Side-chain changes in an antibody Fv against a tail fiber protein

The target is a tail fiber protein: MRGVSATALDVAASITATGNGAAVNVGDYQGIALLVLNAGATNAGTDTIKLQHSADGSTGWTDVPGGAFAAVGTAASEQSLMINADRLLKFVRVVDTLAGGATSVVRSVHLVGRKQYS

The starting Fv, with heavy chain (HC) and light chain (LC) each numbered sequentially: VH: EVQLVQSGAEVKKPGESLKISCKGSGYTFTKFLLGWVRQMPGKGLEWMGDIAPEFLLPTYSEKFKVQVTISADKSISTAYLQWSSLKASDTAMYYCARIGVLQGGTFSFFLDYWGQGTLVTVSS VL: DIVMTQTPLSLSVTPGQPASISCRSSQSLDEIFGLTFLHWYLQKPGQSPQLLIYKVSNRASGVPDRFSGSGSGTDFTLKISRVEAEDVGVYYCSQFSELLFTFGQGTKVEIK

Predicted complex (target, then binder):
Amino acid sequence: MRGVSATALDVAASITATGNGAAVNVGDYQGIALLVLNAGATNAGTDTIKLQHSADGSTGWTDVPGGAFAAVGTAASEQSLMINADRLLKFVRVVDTLAGGATSVVRSVHLVGRKQYS
Amino acid sequence: EVQLVQSGAEVKKPGESLKISCKGSGYTFTKFLLGWVRQMPGKGLEWMGDIAPEFLLPTYSEKFKVQVTISADKSISTAYLQWSSLKASDTAMYYCARIGVLQGGTFSFFLDYWGQGTLVTVSS
Amino acid sequence: DIVMTQTPLSLSVTPGQPASISCRSSQSLDEIFGLTFLHWYLQKPGQSPQLLIYKVSNRASGVPDRFSGSGSGTDFTLKISRVEAEDVGVYYCSQFSELLFTFGQGTKVEIK
Repeated sequence: MRGVSATALDVAASITATGNGAAVNVGDYQGIALLVLNAGATNAGTDTIKLQHSADGSTGWTDVPGGAFAAVGTAASEQSLMINADRLLKFVRVVDTLAGGATSVVRSVHLVGRKQYS
Repeated sequence: EVQLVQSGAEVKKPGESLKISCKGSGYTFTKFLLGWVRQMPGKGLEWMGDIAPEFLLPTYSEKFKVQVTISADKSISTAYLQWSSLKASDTAMYYCARIGVLQGGTFSFFLDYWGQGTLVTVSS
Repeated sequence: DIVMTQTPLSLSVTPGQPASISCRSSQSLDEIFGLTFLHWYLQKPGQSPQLLIYKVSNRASGVPDRFSGSGSGTDFTLKISRVEAEDVGVYYCSQFSELLFTFGQGTKVEIK
């Protein structure tokens, strides 16, 4: 049965430092997919959020093409990016880069799309 | 001002091919899906499919996937709906519509702007 | 596929009176991020459809506040608190699932 699915790439979390999220298996997605960001305001400065992908979930991380959100600042932000899941490697992770005095922001990132069912 | 402008009305015979167009302006064409909706005379709306112009990647409703081809040319911000062999049952109004992904700061998946429609009449 | 069923299919309303249109889905609609992608469109006579309500209860830009939407699960409702002459047309509910849209059959609203 085919259906729309949503996978948390990182659940709503308080981000306090530049860093990488955990690897999430997205190998079952195919075709058009959306990366969805929900973010509150930063305390100051910005959080720049992007996705990287890897074949094994451990090494070889590279940026997902079209997978970089506009910087999140001191206002709440809802963003989405359209990607071709046929070009995703099996694992993705969220990468946060804090700048300009940012030390706190709450955000979540999801992948929304169609899963291939066996 | 977002606009979707469709090609003009068509009068065709069964067995002929046809390609109708939808040109988007006033927005970044490759950032949105563009869908096609059929309305048969006196009937309701039927979603046919859509395309992601950035990837030239169509999605079809099961009913229409073998009946039509959806394509796009992102260099001229234009999507297409085409038939290789028209039938009288293809007589309908065809709308293109933009699928809103982020509208007013919110994630949405609705048909936010519609073209004027292209009337296709197929008769012997 | 999810089937959307509207009732009534036709509605004749005295100007200034309320109207209510029901939309029922064959399955509970997915809630992504706590949101249900159930939308309403209005097709005025001789015009293209236009977005009226998105995600159950949010009015599209320029839509008067006499229009409201509600519901959850399988049952959704569009209400017009006071019908005006400009509100005549066919109202469609729709849903988004499997990256596909499905429309209800439409409800024709007329002034009597």

Every structure and binding outcome described here is computed rather than measured.

1. We begin with HC L33G/T59N/V101L. In the starting design, our first parent, HC L33 rests on target M82, HC T59 grazes target R114, and HC V101 lies against target L34. The combination is predicted to hurt binding badly. No reliable pose emerges, so we have no new contacts to read. Glycine may strip away useful hydrophobic cover from the methionine, but any of the changes could be responsible. We keep the parent.

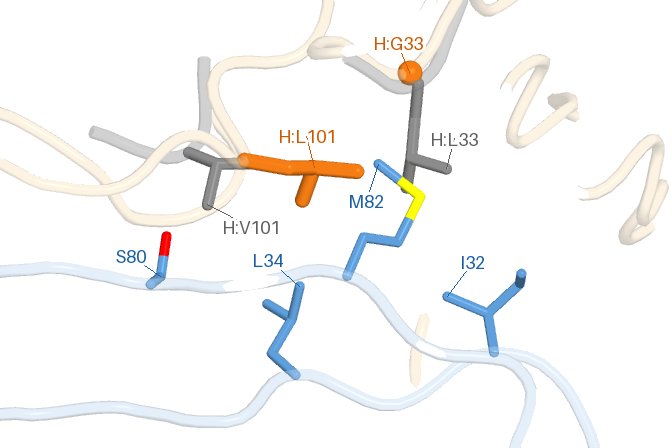
HC V101L/L33G laid onto the parent's pose near target I32, L34 and M82, with old side chains gray, new ones orange and target residues blue. Dashes in these pictures mark polar contacts in a single prediction; the text counts only contacts that most of the models share.

2. Next we pair HC L102F with LC D30Q. The leucine contacts target E78 and Q79, while the aspartate has no stable partner. In this variant, predicted recognition of the target is about the same. The pose shifts, bringing the ring against target V36 and S80 and the glutamine just within reach of target R2 and G3. It looks like an even trade of contacts, and neither change is kept.

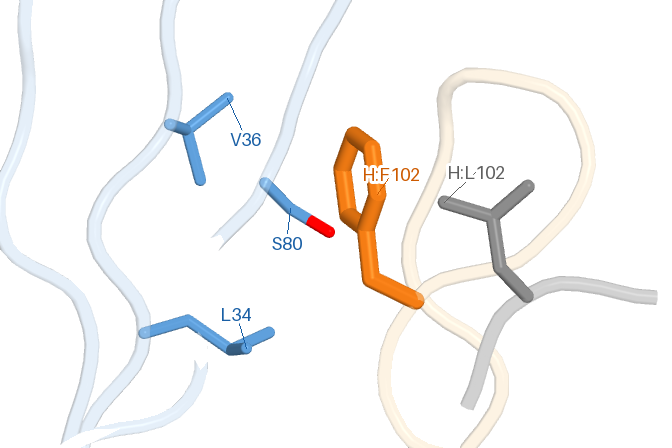
HC L102F near target L34, V36 and S80, with the parent laid onto the new pose.

3. Now consider HC A52L/F55Y/L102Q. HC A52 touches target I32, HC F55 covers target I32 and M82 through N84, and HC L102 meets target E78 and Q79. Placed in the parent, these changes shift computed binding sharply for the worse, and we drop them. The complex has no dependable pose. Crowding at the alanine or added polarity at the other sites are plausible causes that we cannot separate.

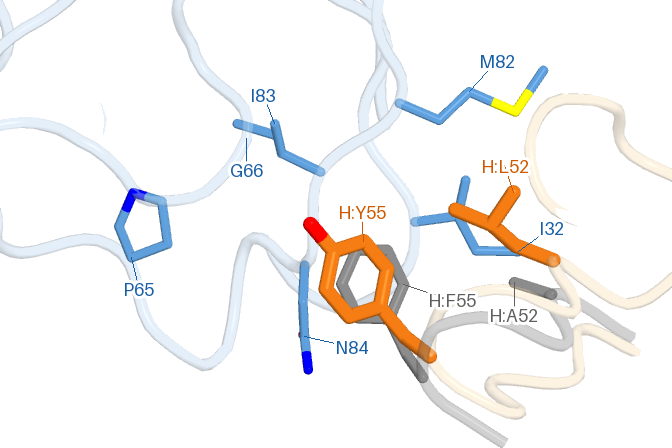
HC F55Y/A52L beside target I32, M82, I83 and N84.

4. This step combines HC F107L with LC E98D/L99F. HC F107 lies on target L34 and V36, LC E98 brushes target G3, V4 and R114, and LC L99 leans on that same arginine. Per the model, the set probably boosts affinity. HC L107 now meets target V112, LC D98 forms a salt bridge with target R114, and LC F99 sits against target G113 and R114. Charge pairing beside a broad aromatic face may explain the gain, though no change is isolated. This variant becomes the parent.

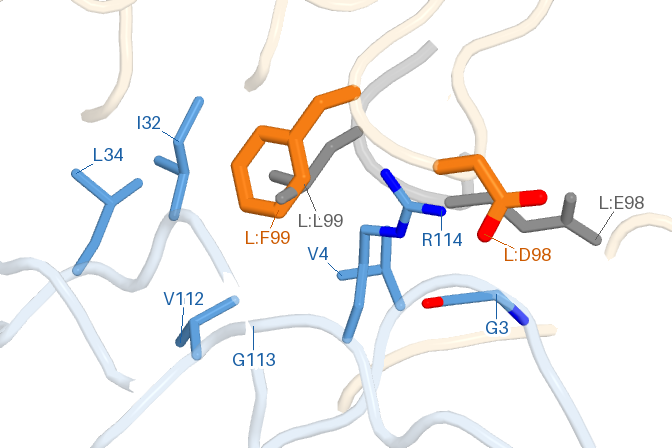
LC L99F/E98D near target G3, V4, G113 and R114.

5. We turn to HC A52K/G105F. The alanine now contacts target I32 and M82, and the glycine backbone hydrogen-bonds to target N38 and E78. The predicted effect on binding is a large reduction, with no trustworthy pose. A long, charged lysine plausibly fits poorly against those hydrophobic neighbours, although the new ring could also interfere. The parent stays.

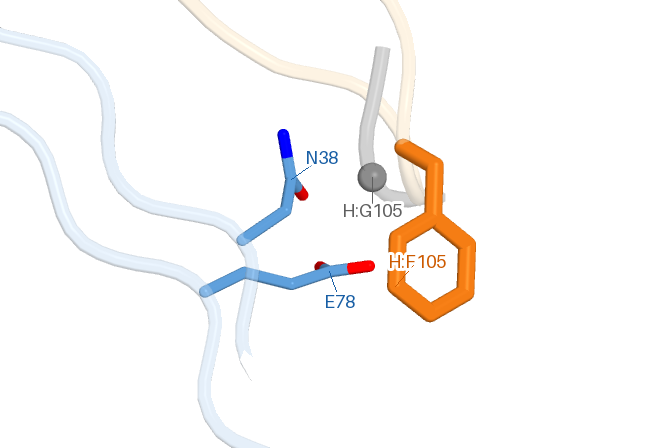
HC G105F with target N38 and E78.

6. Here we make HC L102W and LC F33T. The leucine touches target V36, E78 and Q79, and the phenylalanine touches target A6 and H110. Relative to the parent, this variant is expected to bind worse. Tryptophan retains target V36 and E78, but threonine finds no lasting contact. LC F96 gains target V4, while HC L107 loses target V112 and LC F99 loses target R114. The scattered losses may outweigh the gain, and we discard both changes.

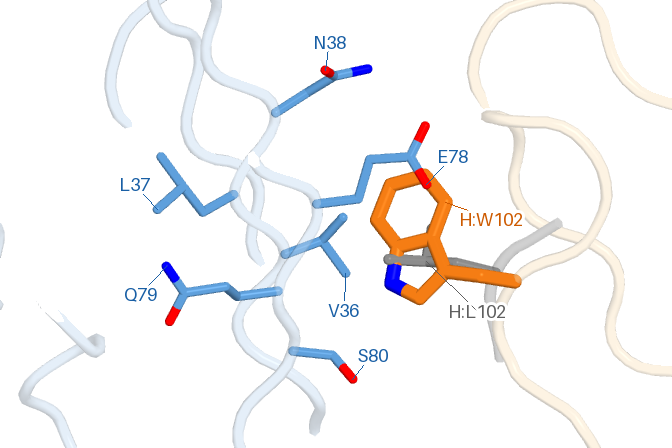
HC L102W among target V36, E78, Q79 and S80.

7. Take HC V101L with LC D30Q. The valine rests on target L34, and the aspartate makes no consistent contact. The pair seems not to matter for predicted binding. Leucine keeps the valine's partner, while glutamine touches target G3 and hydrogen-bonds to the backbone of target V4. Packing grows elsewhere, but HC G105 loses its bond to target N38, so the effects may cancel. Neither change goes forward.

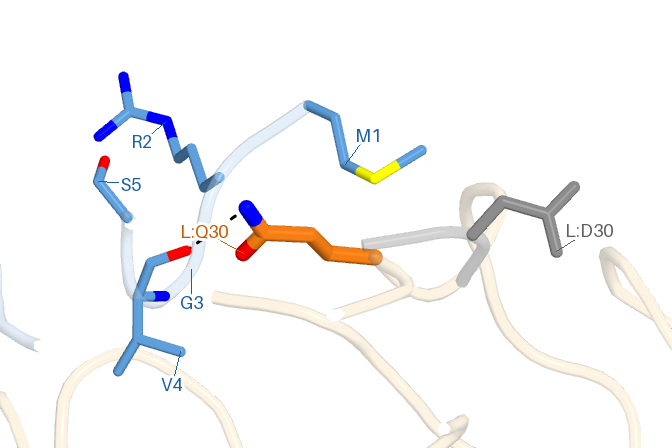
LC D30Q beside target R2, G3 and V4.

8. Next comes HC G105N with LC E31D/F99H. HC G105 bonds to target N38 and E78, LC E31 skims target V4, and LC F99 lies against target G113 and R114. Modelled recognition in this variant is far poorer, and no convincing pose appears. Putting a smaller, polar ring at LC 99 could be costly, but its companions remain suspects too. We stay with the parent.

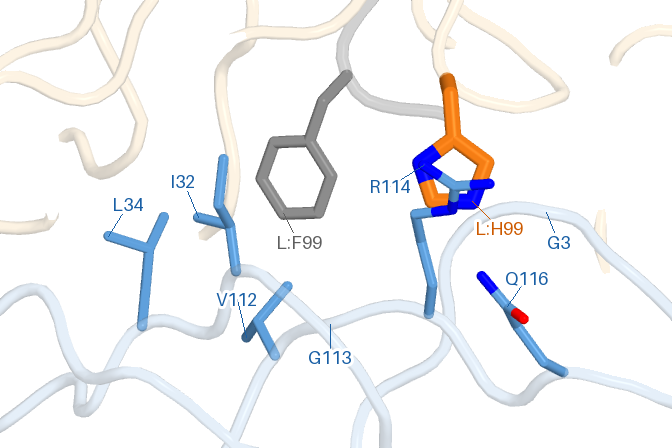
LC F99H laid onto the parent's pose, near target I32, G113 and R114.

9. Now we try HC L102R and LC D98E. The leucine contacts target V36, E78 and Q79, and the aspartate pairs with target R114. In the parent, these changes leave predicted binding about where it was. Arginine forms a salt bridge with target E78 and a hydrogen bond to the backbone of target Q79. Glutamate bonds to the backbone of target G3 and touches target R114 without the salt bridge, while HC G105 loses its hydrogen bonds. One charge pair may be compensating for another. The parent is unchanged.

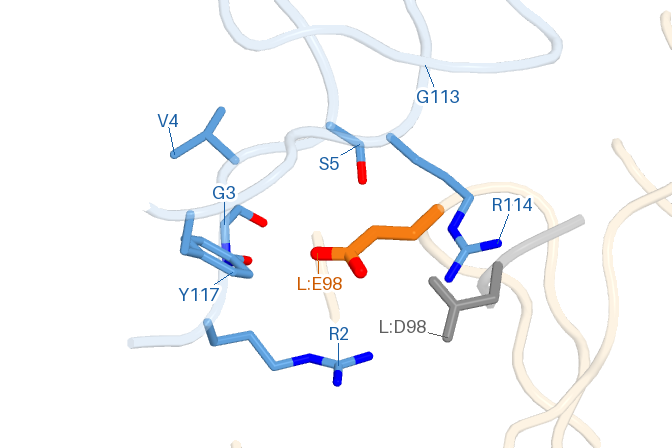
LC D98E near target G3, V4 and R114.

10. This step joins HC G105H to LC F33N. The glycine bonds to target N38 and E78, and the phenylalanine covers target A6 and H110. Per the model, affinity probably does not change. Histidine keeps the backbone bond to target N38, and asparagine only grazes target A6, which LC I32 now contacts. That neighbour may cushion the loss, and neither original residue appears indispensable. We keep neither change.

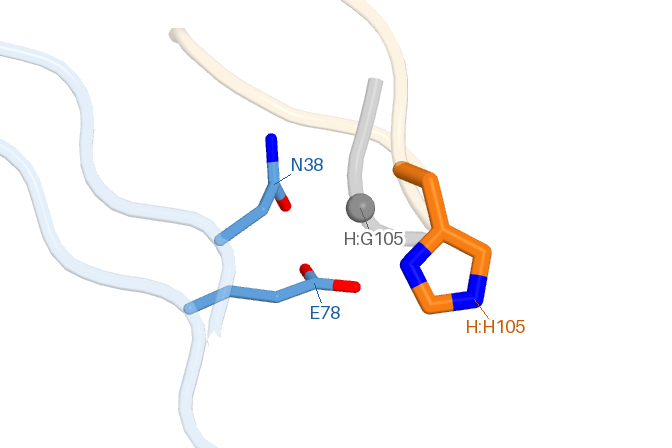
HC G105H beside target N38 and E78.

11. Consider HC G104A with LC I32V/S97A. The glycine lightly touches target E78, the isoleucine rests on target V4, and the serine has no regular partner. The computed effect on binding is neutral. HC A104 and LC V32 preserve the old contacts, and LC A97 just reaches target G3. These modest changes probably disturb too little to matter, and the parent stands.

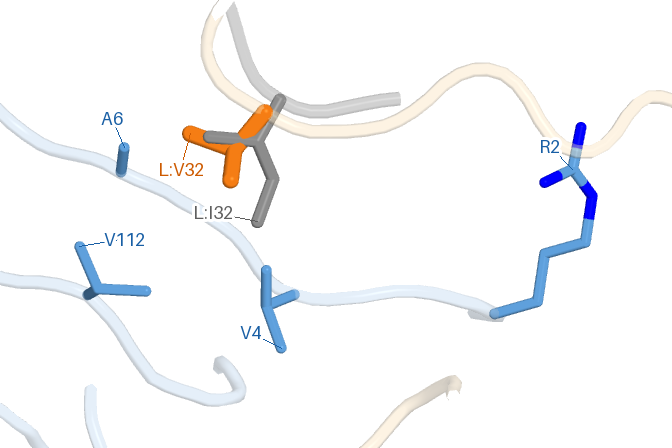
LC I32V near target V4, A6 and V112.

12. We now combine HC L102F with LC F99L. HC L102 meets target V36, E78 and Q79, and LC F99 meets target G113 and R114. Against the parent, the variant is predicted to bind worse. HC F102 spans target E78 through S80, while LC L99 trades the ring's partners for target I32. HC G105 loses its hydrogen bonds, and HC L107 leaves target V112. Losing the light-chain ring is a plausible cause, consistent with steps 4 and 8. We set the pair aside.

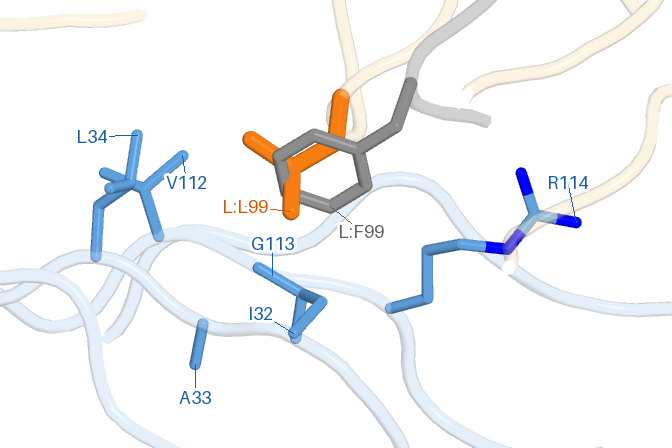
LC F99L among target I32, G113 and R114.

13. Next is HC L34I/V101L with LC I32L. HC L34 has no settled target contact, HC V101 touches target L34, and LC I32 touches target V4. The set seems to make little difference to modelled binding. HC I34 remains unengaged, HC L101 only brushes target L34 and M82, and LC L32 extends along target V4 through A6. Gains on the light chain may offset looser heavy-chain contacts. Nothing is carried forward.

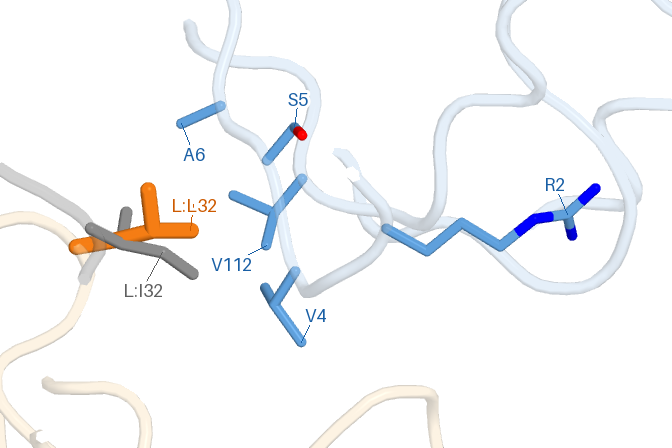
LC I32L alongside target V4, S5 and A6.

14. Here the changes are HC F32Y/G104R/F109Y. HC F32 skims target M82, HC G104 skims target E78, and HC F109 sits on target L34 and V112. Predicted recognition is poorer in this variant. The pose moves: HC Y32 keeps its light touch, the arginine finds no stable partner, and HC Y109 holds only target L34, which HC V101 loses. A hydroxyl may suit this hydrophobic patch poorly, or arginine may reshape the loop. We retain the parent.

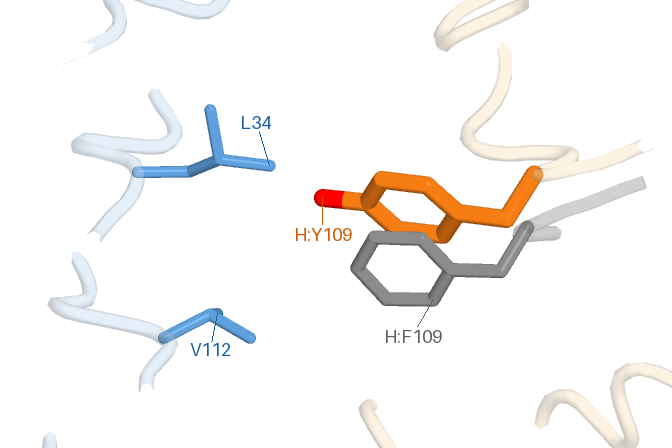
HC F109Y with target L34 and V112.

15. Now take HC F32Y/G105D with LC E31D. HC F32 and LC E31 graze target M82 and V4 respectively, and HC G105 bonds to target N38 and E78. Placed in the parent, the set shifts computed binding unfavorably. Tyrosine still brushes the methionine, LC D31 disengages, and LC F99 trades target R114 for target L34. HC D105 lies against target E78 without the backbone bonds, so repulsion between the acids may contribute. These changes are dropped.

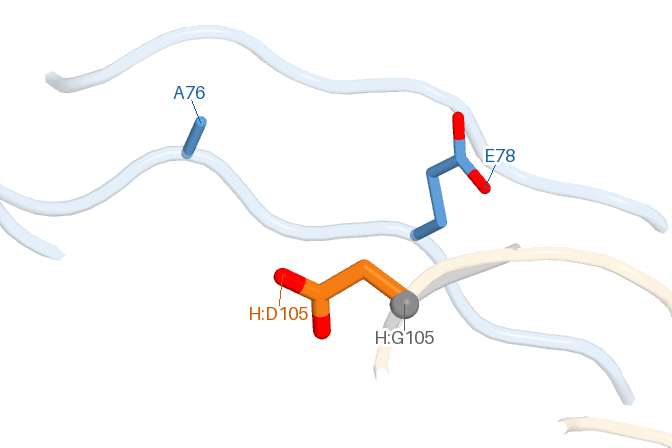
HC G105D near target A76 and E78, with the parent laid onto the new pose.

16. We pair HC L102F with LC L100R. HC L102 contacts target V36, E78 and Q79, while LC L100 has no persistent contact. Per the model, the pair probably raises affinity, and it goes forward. The ring covers target E78 through S80, HC V101 gains target M82, and LC F33 gains target V112, although HC G105 loses its hydrogen bonds and HC L107 its packing. LC R100 sits near target R114, a like-charge encounter that does not explain the improvement. Nor can we credit the ring alone, given steps 2 and 12.

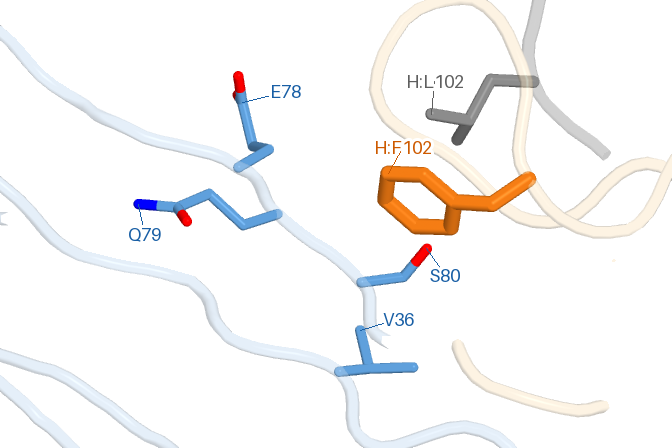
HC L102F near target V36, E78, Q79 and S80, with the parent laid onto the new pose.

The best design is the variant from step 16, carrying HC L102F/F107L and LC E98D/L99F/L100R. It is predicted to bind far better than the start, with moderate confidence in the modelled interface.

Its sequence is: VH: EVQLVQSGAEVKKPGESLKISCKGSGYTFTKFLLGWVRQMPGKGLEWMGDIAPEFLLPTYSEKFKVQVTISADKSISTAYLQWSSLKASDTAMYYCARIGVFQGGTLSFFLDYWGQGTLVTVSS VL: DIVMTQTPLSLSVTPGQPASISCRSSQSLDEIFGLTFLHWYLQKPGQSPQLLIYKVSNRASGVPDRFSGSGSGTDFTLKISRVEAEDVGVYYCSQFSDFRFTFGQGTKVEIK

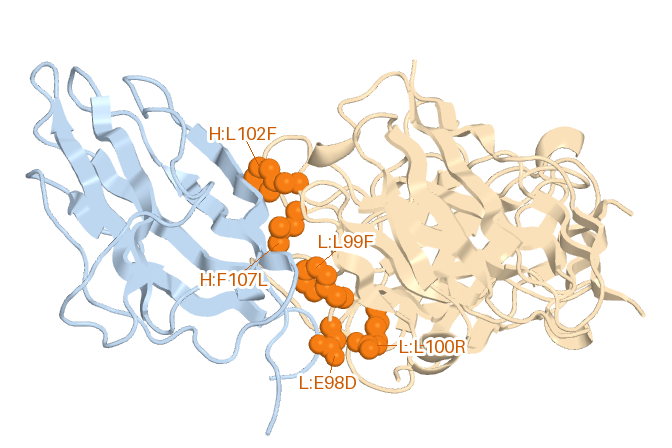
The whole final complex, with the target pale blue, the binder pale orange and side chains that differ from the start as orange spheres.

So what does this target want? The predictions favor hydrophobic cover across its strands. HC L33, A52, F55 and L57 gather around target I32 and M82, HC V101 and F109 meet target L34, and HC F102 lies along target E78 through S80, where leucine or arginine also appears workable. On the light chain, they favor phenylalanine at 99 near target G113 and an acid at 98 beside target R114, with aspartate making the salt bridge. LC 32 accepts several aliphatic side chains against target V4, LC F33 adds packing but seems replaceable, and LC R100 is supported only together with HC F102.

The predictions disfavor variants that enlarge HC A52, strip HC L33, add hydroxyls to HC F55 or F109, put an acid at HC 105, combine HC L102W with LC F33T, or replace LC F99. Each warning comes from changes made together, so the blame on any one residue remains an inference.